The target was the flagellar brake protein from Clostridia.

Target sequence: MSIKFIVNSRVEVIDDTEVYKSTIQNETDETIAISLPVKDGVYITPQIGESIQFYYYSDTHVYKVDAVVLGRTIENAVPLIILGEFKNIMRIQRRQFVRVSAALNMKFIKVTESEIDSEVDYSSKSIYKGILLDISGGGFRLGTSEKLNLKELIEADLPIEDERIKVLGEVVRVEKQQDNIYYYGIKYINIEERTRDKIIRFIFTLMRKQRNSL

Starting binder sequence: DESLEKLMPQLFDDPEDAKKINLFNLRMYKKFYGGTPDFKETVEMIMEYFGDSPEFDELLKDN

Computed backbone of the complex, before any changes:
Amino acid sequence: MSIKFIVNSRVEVIDDTEVYKSTIQNETDETIAISLPVKDGVYITPQIGESIQFYYYSDTHVYKVDAVVLGRTIENAVPLIILGEFKNIMRIQRRQFVRVSAALNMKFIKVTESEIDSEVDYSSKSIYKGILLDISGGGFRLGTSEKLNLKELIEADLPIEDERIKVLGEVVRVEKQQDNIYYYGIKYINIEERTRDKIIRFIFTLMRKQRNSL
Amino acid sequence: DESLEKLMPQLFDDPEDAKKINLFNLRMYKKFYGGTPDFKETVEMIMEYFGDSPEFDELLKDN
Repeated sequence: MSIKFIVNSRVEVIDDTEVYKSTIQNETDETIAISLPVKDGVYITPQIGESIQFYYYSDTHVYKVDAVVLGRTIENAVPLIILGEFKNIMRIQRRQFVRVSAALNMKFIKVTESEIDSEVDYSSKSIYKGILLDISGGGFRLGTSEKLNLKELIEADLPIEDERIKVLGEVVRVEKQQDNIYYYGIKYINIEERTRDKIIRFIFTLMRKQRNSL
Repeated sequence: DESLEKLMPQLFDDPEDAKKINLFNLRMYKKFYGGTPDFKETVEMIMEYFGDSPEFDELLKDN
């Protein structure tokens, strides 16, 4: 199986137990050029001929790839490492939480960073509507006409039948499907263990119902 | 079919990853709801997809 490498995509070079961040600066049919991998200001420069492993973050999946360092170059004053001879391409599942698709009405408000650590001031908040498209113990996917930015903070009122569950969340993924309709990946922030357990129970209840549905 | 895959995507992931994800979440579910009929039914439903194994048997032990 081959994959297509996209310029500006995130790469993480694996060195021992550490990962070093890089990006794809250029690509050909058989090679990619990546920036020098860095972690906390420390760069690594694998030797020419060395075999390396890296994670490649595509729009849809994460892949673990073996490659050989074919060379080094400088492009626009940026040092680059040339990788090729890709093999052992493996899609990595990083999801730790079960996810169930849904189509449930939900509400949310926008919150500030100061409100994450203290009381939310509800008196000045606009209430927004959305559709809960899937839910997990780690977060959910939200559809709404309201424009949200990456890293924006919300408080969501999740439609869990037996209890009203409010969760704080952060936008970690922004998707656009049609004009004025946006889809977002939301990650929980500071969620209490008991609240997460209630969500997990609800997810498995939905899973049983959906398996048994018409 | 595609409707089921969209509803329950974790069952159509890489089989080893999907099994690990479900076991992790079932262990959390067991913490507060172990021994209930709904928990047992859920474990048995998941075993249908992945087959019997010691990990699932362990989930069904202890009331």

Every structure and binding outcome described here was computed, and none was measured.

## Step 1

The binder received Asp13Glu, Phe24Arg and Met28Tyr. Asp13 had grazed target Arg91, Phe24 had rested on target Gln96 and Phe97, and Met28 had also met Phe97. The set was predicted to be harmless, and the starting design remained the current lead. Glu13 stayed marginal and Arg24 only brushed Gln96, but Tyr28 reached target Arg196, Asp197 and Ile200, perhaps offsetting the lost contacts with Phe97.

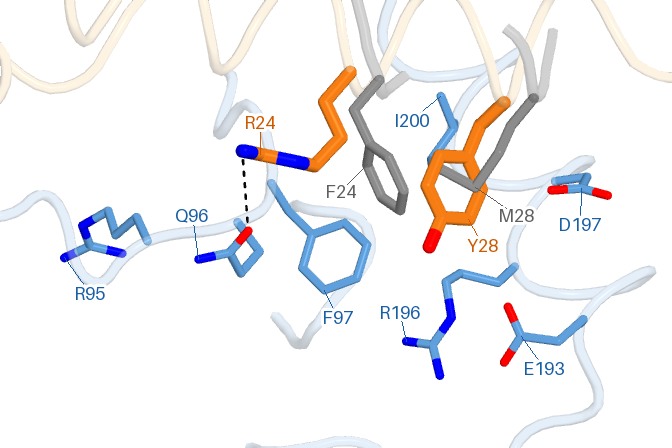
Met28Tyr and Phe24Arg near target Gln96, Phe97 and Ile200, with old side chains gray, new ones orange and target residues blue. Throughout, dashed lines are the polar contacts of just the one model drawn; the text goes by what most predictions agree on, which may be fewer bonds.

## Step 2

Asp13Glu was combined with Asp38Glu and Met45Phe. In the binder's third helix, Asp38 had formed a salt bridge with target Arg208, and Met45 had lain against target Met207, Arg208 and Arg211. The variant scored level with the current lead and was not kept. The longer Glu38 bridged to target Arg201 instead and hydrogen-bonded to target Thr205. Phe45 kept methionine's partners, suggesting room there for another large nonpolar group.

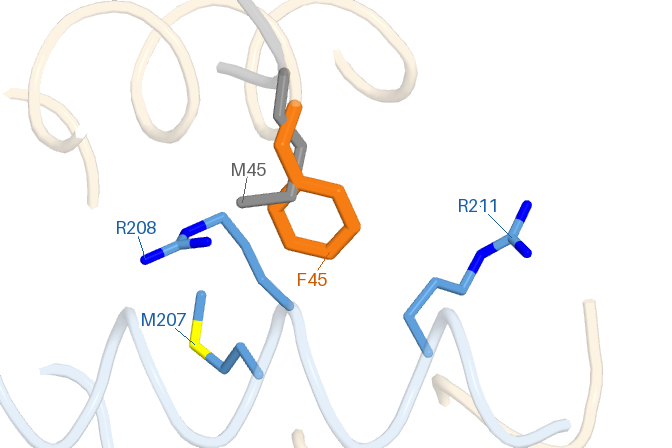
Met45Phe beside target Met207, Arg208 and Arg211.

## Step 3

The mutations were Gln10Glu, Phe24Asn and Tyr29Ala. Gln10 had skimmed target Val98 and Arg99, Phe24 had covered target Gln96 and Phe97, and Tyr29 had lain on target Arg201 and Phe204 while hydrogen-bonding to Arg208. Together they were predicted to be very harmful. No reliable binding pose emerged, possibly because removing both aromatic rings left too little nonpolar surface.

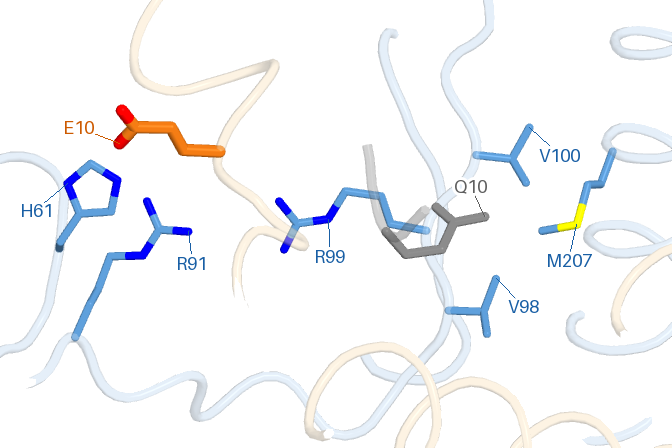
Gln10Glu overlaid on the earlier pose, near target Val98 and Arg99.

## Step 4

Asp13Asn, Lys31Ala and Asp38Trp all removed charges. Asp13 had been peripheral, whereas Lys31 and Asp38 had formed salt bridges with target Glu193 and Arg208, respectively. This design scored far below the current lead. Its placement was uncertain, but the loss of charge pairing or the bulk of tryptophan could have been responsible.

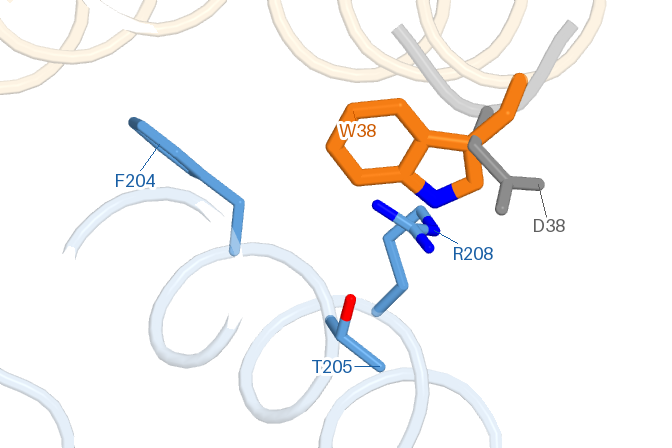
Asp38Trp overlaid on the earlier pose, near target Phe204, Thr205 and Arg208.

## Step 5

Phe24Arg and Met28Tyr returned as a pair, replacing second-helix residues that had both touched target Phe97. The prediction was that they were harmless, and the current lead stood. Arg24 leaned on target Gln96, Tyr28 met target Phe97, Arg196 and Ile200, and binder Lys31 gained a salt bridge with target Asp197. The similar result in step 1 implied that Asp13Glu had mattered little there.

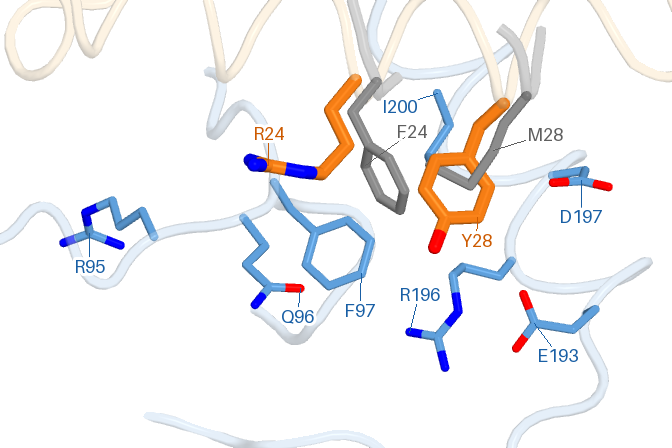
Met28Tyr and Phe24Arg around target Gln96, Phe97, Arg196 and Ile200.

## Step 6

This step made Tyr29Trp, Phe32Asn and Met45Gln. Tyr29 had contacted target Arg201, Phe204 and Arg208; Phe32, target Arg194 and Asp197; and Met45, target Met207, Arg208 and Arg211. The result fell far below the current lead, with no dependable pose. Nonpolar groups can shelter the carbon stems of charged residues, a job the new amides probably did poorly, though the larger ring at 29 may also have interfered.

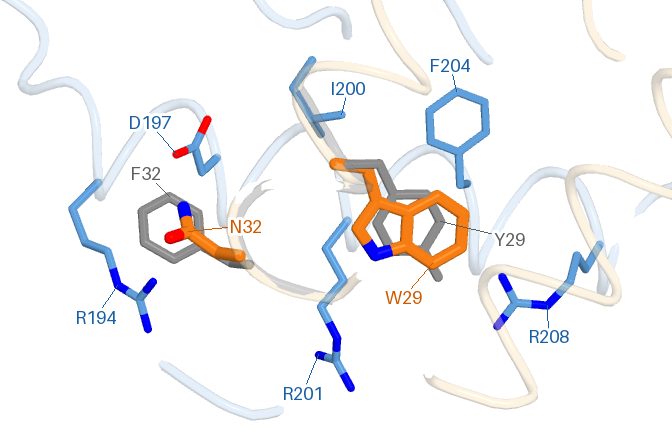
Tyr29Trp and Phe32Asn overlaid on the earlier pose, near target Arg194, Asp197, Arg201 and Phe204.

## Step 7

Asn22Leu accompanied Phe24Arg in the second helix. Asn22 had made only glancing contact with target Val98, Phe204 and Met207, while Phe24 had rested on target Gln96 and Phe97. The pair was predicted to be very helpful and was carried forward in the new current lead.

Leu22 settled against Val98, and Arg24 hydrogen-bonded to the side chain and backbone of Gln96. Binder Leu7 also gained contact with target Met207 and Arg211, and binder Tyr33 a hydrogen bond to target Arg194. Leucine plausibly suited this greasy patch, and the helix itself, better than asparagine, although it was never tested alone.

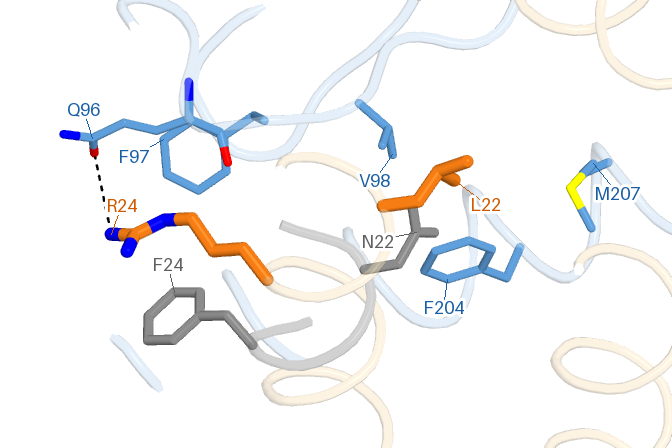
Phe24Arg and Asn22Leu near target Gln96, Phe97 and Val98.

## Step 8

Arg24Phe was joined by Asn25Asp and Thr42Ser. Arg24 had hydrogen-bonded to target Gln96, Asn25 to the backbone of target Gln96 and Val98, and Thr42 to target Arg208 while touching Phe204. These mutations were predicted to be harmless but were not retained. Phe24 returned to target Phe97, Asp25 kept the bond to Val98, and Ser42 preserved threonine's contacts. Arginine at 24 thus seemed dispensable, hinting that Leu22 had mattered more in step 7.

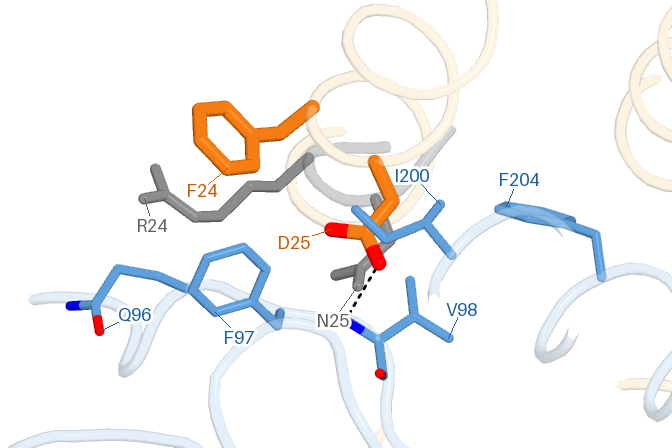
Asn25Asp and Arg24Phe beside target Gln96, Phe97 and Val98.

## Step 9

Gln10Lys and Glu16Leu came next. Gln10 had made a backbone hydrogen bond with target Arg95, and Glu16 had lacked a steady partner. The variant scored below the current lead. Lys10 kept that bond and Leu16 touched nothing consistently, while binder Leu7 lost target Met207 and binder Ile21 lost target Gln93. Both mutations made the binder more positive, perhaps a disadvantage against an arginine-rich surface.

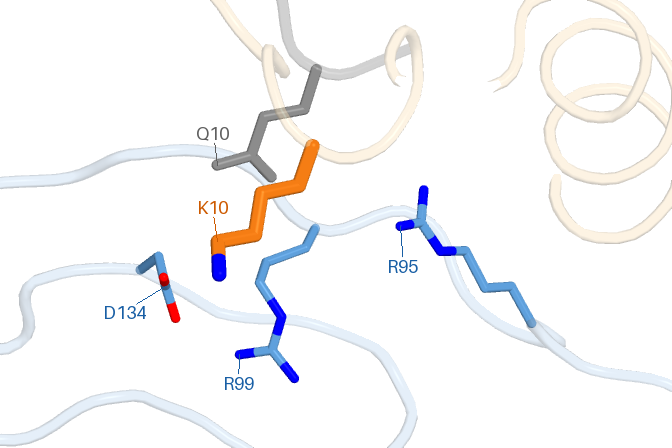
Gln10Lys near target Arg95, Arg99 and Asp134.

## Step 10

Pro9Ser was tried with Asp13Glu and Asp38Glu. Pro9, in the first helix, had made no lasting target contact, Asp13 had brushed target Arg95, and Asp38 had paired with target Arg208. The combination scored above the current lead and replaced it.

Glu38 bridged to target Arg201, while Ser9 and Glu13 had no steady partners. The first helix changed its contacts: binder Ser3, Leu4 and Leu11 gained target Leu214, Arg211 and Val100, respectively, as binder Met8 lost target Val98 and Met207. Removing proline may have let this helix reseat, but no variant isolated that effect.

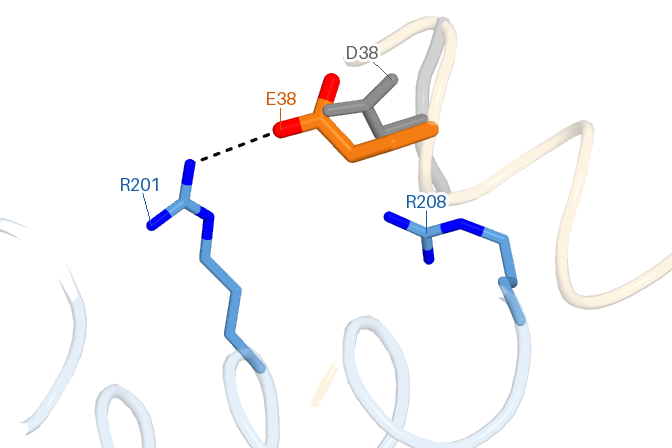
Asp38Glu near target Arg201 and Arg208, with the earlier binder overlaid on the new pose.

## Step 11

The mutations were Phe12Tyr, Asn25Lys and Phe32Arg. Phe12 had touched target Val98, Asn25 had bonded to the backbone of target Gln96 and Val98, and Phe32 had lain across target Glu193, Arg194 and Asp197. They were predicted to be very harmful, leaving no credible pose. Lysine cannot accept a backbone hydrogen bond as asparagine or aspartate can, which was one possible cause alongside the loss of the ring at 32.

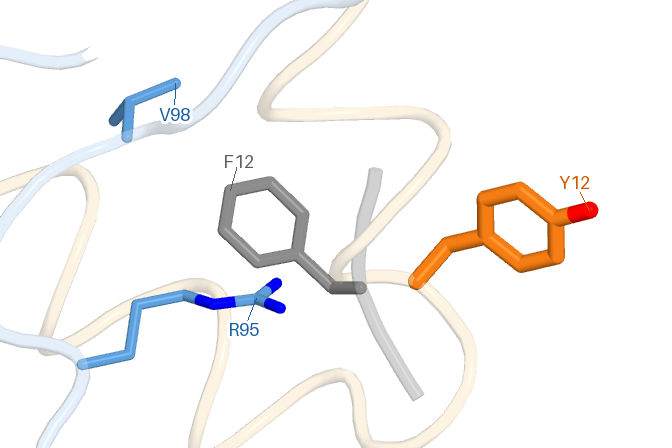
Phe12Tyr overlaid on the earlier pose, near target Arg95 and Val98.

## Step 12

Lys20Ala, Leu26Ser and Tyr33Leu altered the second helix. Lys20 had lacked a stable partner, Leu26 had pressed against target Phe204, and Tyr33 had covered target Asp197 and Arg201. The design scored far below the current lead. Ala20 remained free, Ser26 scarcely reached Phe204, Leu33 kept only Arg201, and binder Leu22 lost target Val98. The smaller side chains probably loosened the nonpolar center of the interface.

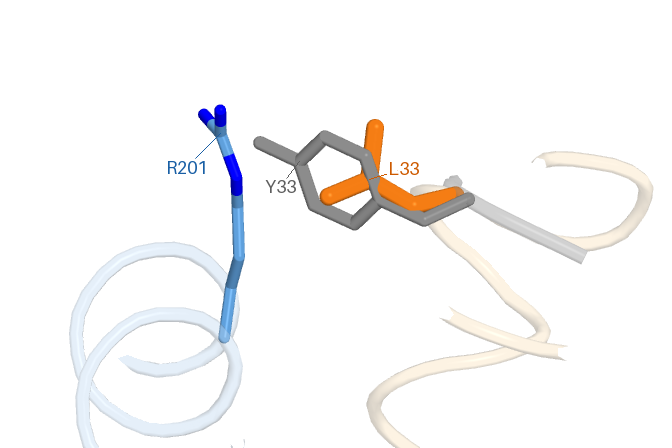
Tyr33Leu beside target Arg201, with the earlier binder overlaid on the new pose.

## Step 13

Leu11Val and Met28Gln replaced residues that had contacted target Val100 and Met207, and target Phe97 and Ile200, respectively. The pair was predicted to be very harmful. Val11 no longer reached Val100. Gln28 hydrogen-bonded to target Glu193 and Asp197 but left Phe97, and binder Lys31 switched its salt bridge from Glu193 to Asp197. The new polar bonds apparently could not make up for the lost nonpolar contact.

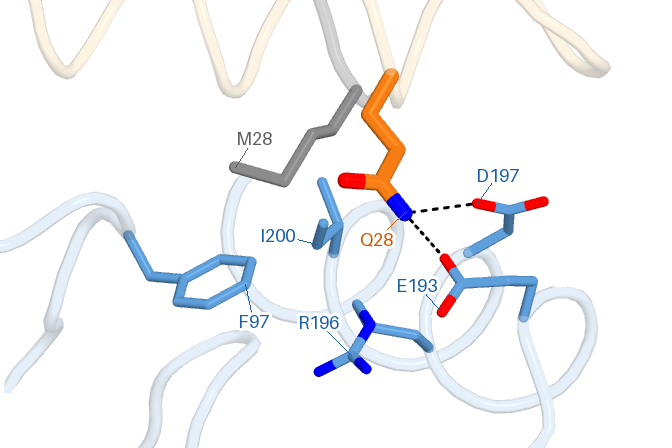
Met28Gln among target Phe97, Glu193, Asp197 and Ile200.

## Step 14

Ile21Glu was paired with Lys31Asn. Ile21 had nestled against target Arg95, Phe97 and Val98, and Lys31 had bridged to target Glu193. This variant landed far below the current lead and could not be placed reliably. A carboxylate against Phe97 and Val98 would be costly to strip of water, and asparagine could not maintain the salt bridge, so either might have contributed.

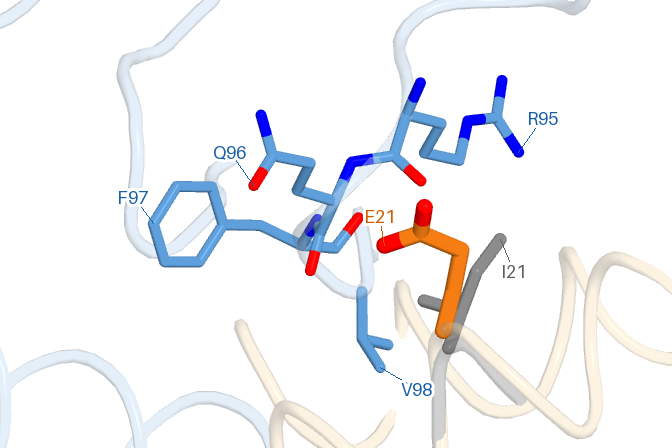
Ile21Glu overlaid on the earlier pose, near target Arg95, Phe97 and Val98.

## Step 15

This step combined Tyr29Trp, Glu38Gln and Thr42Glu. Tyr29 had rested on target Arg201 and Phe204, Glu38 had paired with Arg201, and Thr42 had touched Phe204 and bonded to target Arg208. The set was predicted to be very harmful. Trp29 kept tyrosine's partners, Gln38 traded the salt bridge for a hydrogen bond to target Thr205, and Glu42 bridged to Arg208. Binder Met45 lost target Met207, but the contacts did not readily explain so large a decline.

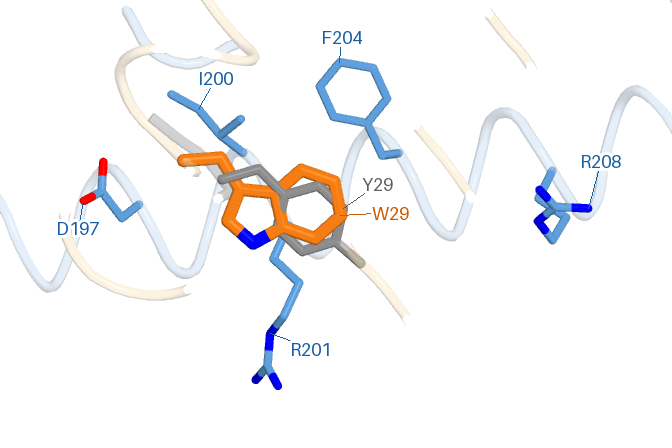
Tyr29Trp beside target Arg201, Phe204 and Arg208.

## Step 16

Phe32Trp, Glu41Asp and Met45Ser were introduced together. Phe32 had covered target Glu193, Arg194 and Asp197, Glu41 had touched target Arg208, and Met45 had spanned target Met207, Arg208 and Arg211. The variant scored far below the current lead, without a trustworthy pose. Shortening the third-helix side chains may have uncovered the target helix, or tryptophan may have fitted poorly at 32.

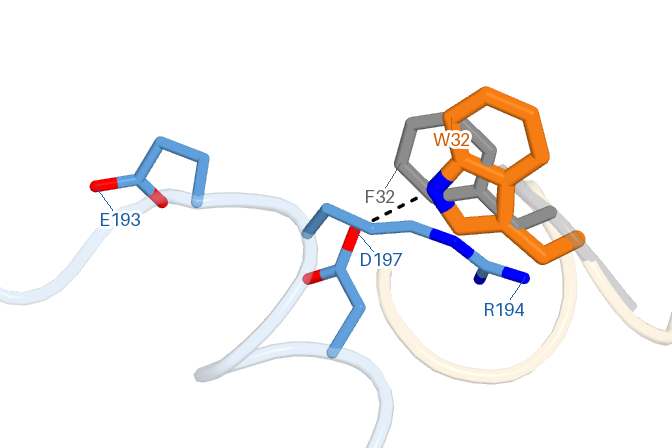
Phe32Trp overlaid on the earlier pose, near target Glu193, Arg194 and Asp197.

## Step 17

Arg24Lys came with Glu55Ser. Arg24 had leaned on target Gln96, while Glu55, in the fourth helix, had made no regular target contact. The mutations were predicted to be harmless and were not adopted. Lys24 hydrogen-bonded to the backbone of target Arg94, and Ser55 still had no partner, suggesting that both positions were permissive.

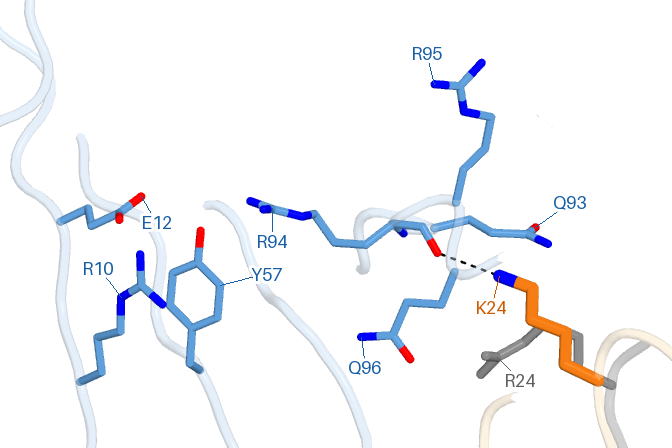
Arg24Lys near target Arg94, Arg95 and Gln96.

## What the predictions favored

The best design came from step 10 and carried Pro9Ser, Asp13Glu, Asn22Leu, Phe24Arg and Asp38Glu. It scored far above the start, with a confidently predicted interface.

Final binder sequence: DESLEKLMSQLFEDPEDAKKILLRNLRMYKKFYGGTPEFKETVEMIMEYFGDSPEFDELLKDN

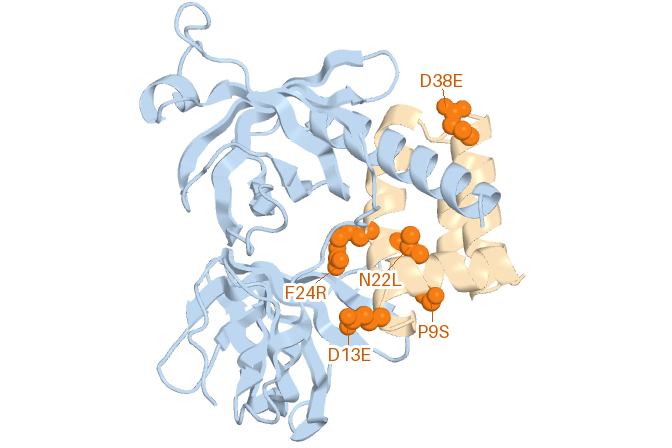
The final complex, with the target pale blue, the binder pale orange and the side chains that differ from the start as orange spheres.

The predictions favored nonpolar cover for the target's Phe97, Val98, Val100, Ile200, Phe204 and Met207. The binder's second helix supplied much of it through Ile21, Leu22, Leu26, Met28 and Tyr29, helped by Leu7, Leu11, Phe12 and Met45. Binder Phe32 and Tyr33 lay over charged residues of the target helix. Within accepted or neutral combinations, position 28 took methionine or tyrosine, 45 took methionine or phenylalanine, and 24 took phenylalanine, arginine or lysine.

The favored polar groups were a compact hydrogen-bond acceptor at binder position 25, facing the target's loop backbone, and a small hydroxyl residue at 42, facing target Arg208. Complementary charges lined the edge, where binder Lys31, Glu38 and Glu48 paired with target Glu193, Arg201 and Arg211, respectively.

Because mutations came in groups, the warnings applied to combinations. The predictions disfavored those that shrank the nonpolar side chains covering the target or made them polar, replaced Tyr29 or Phe32 even with tryptophan, or removed the charge at 31 or 38.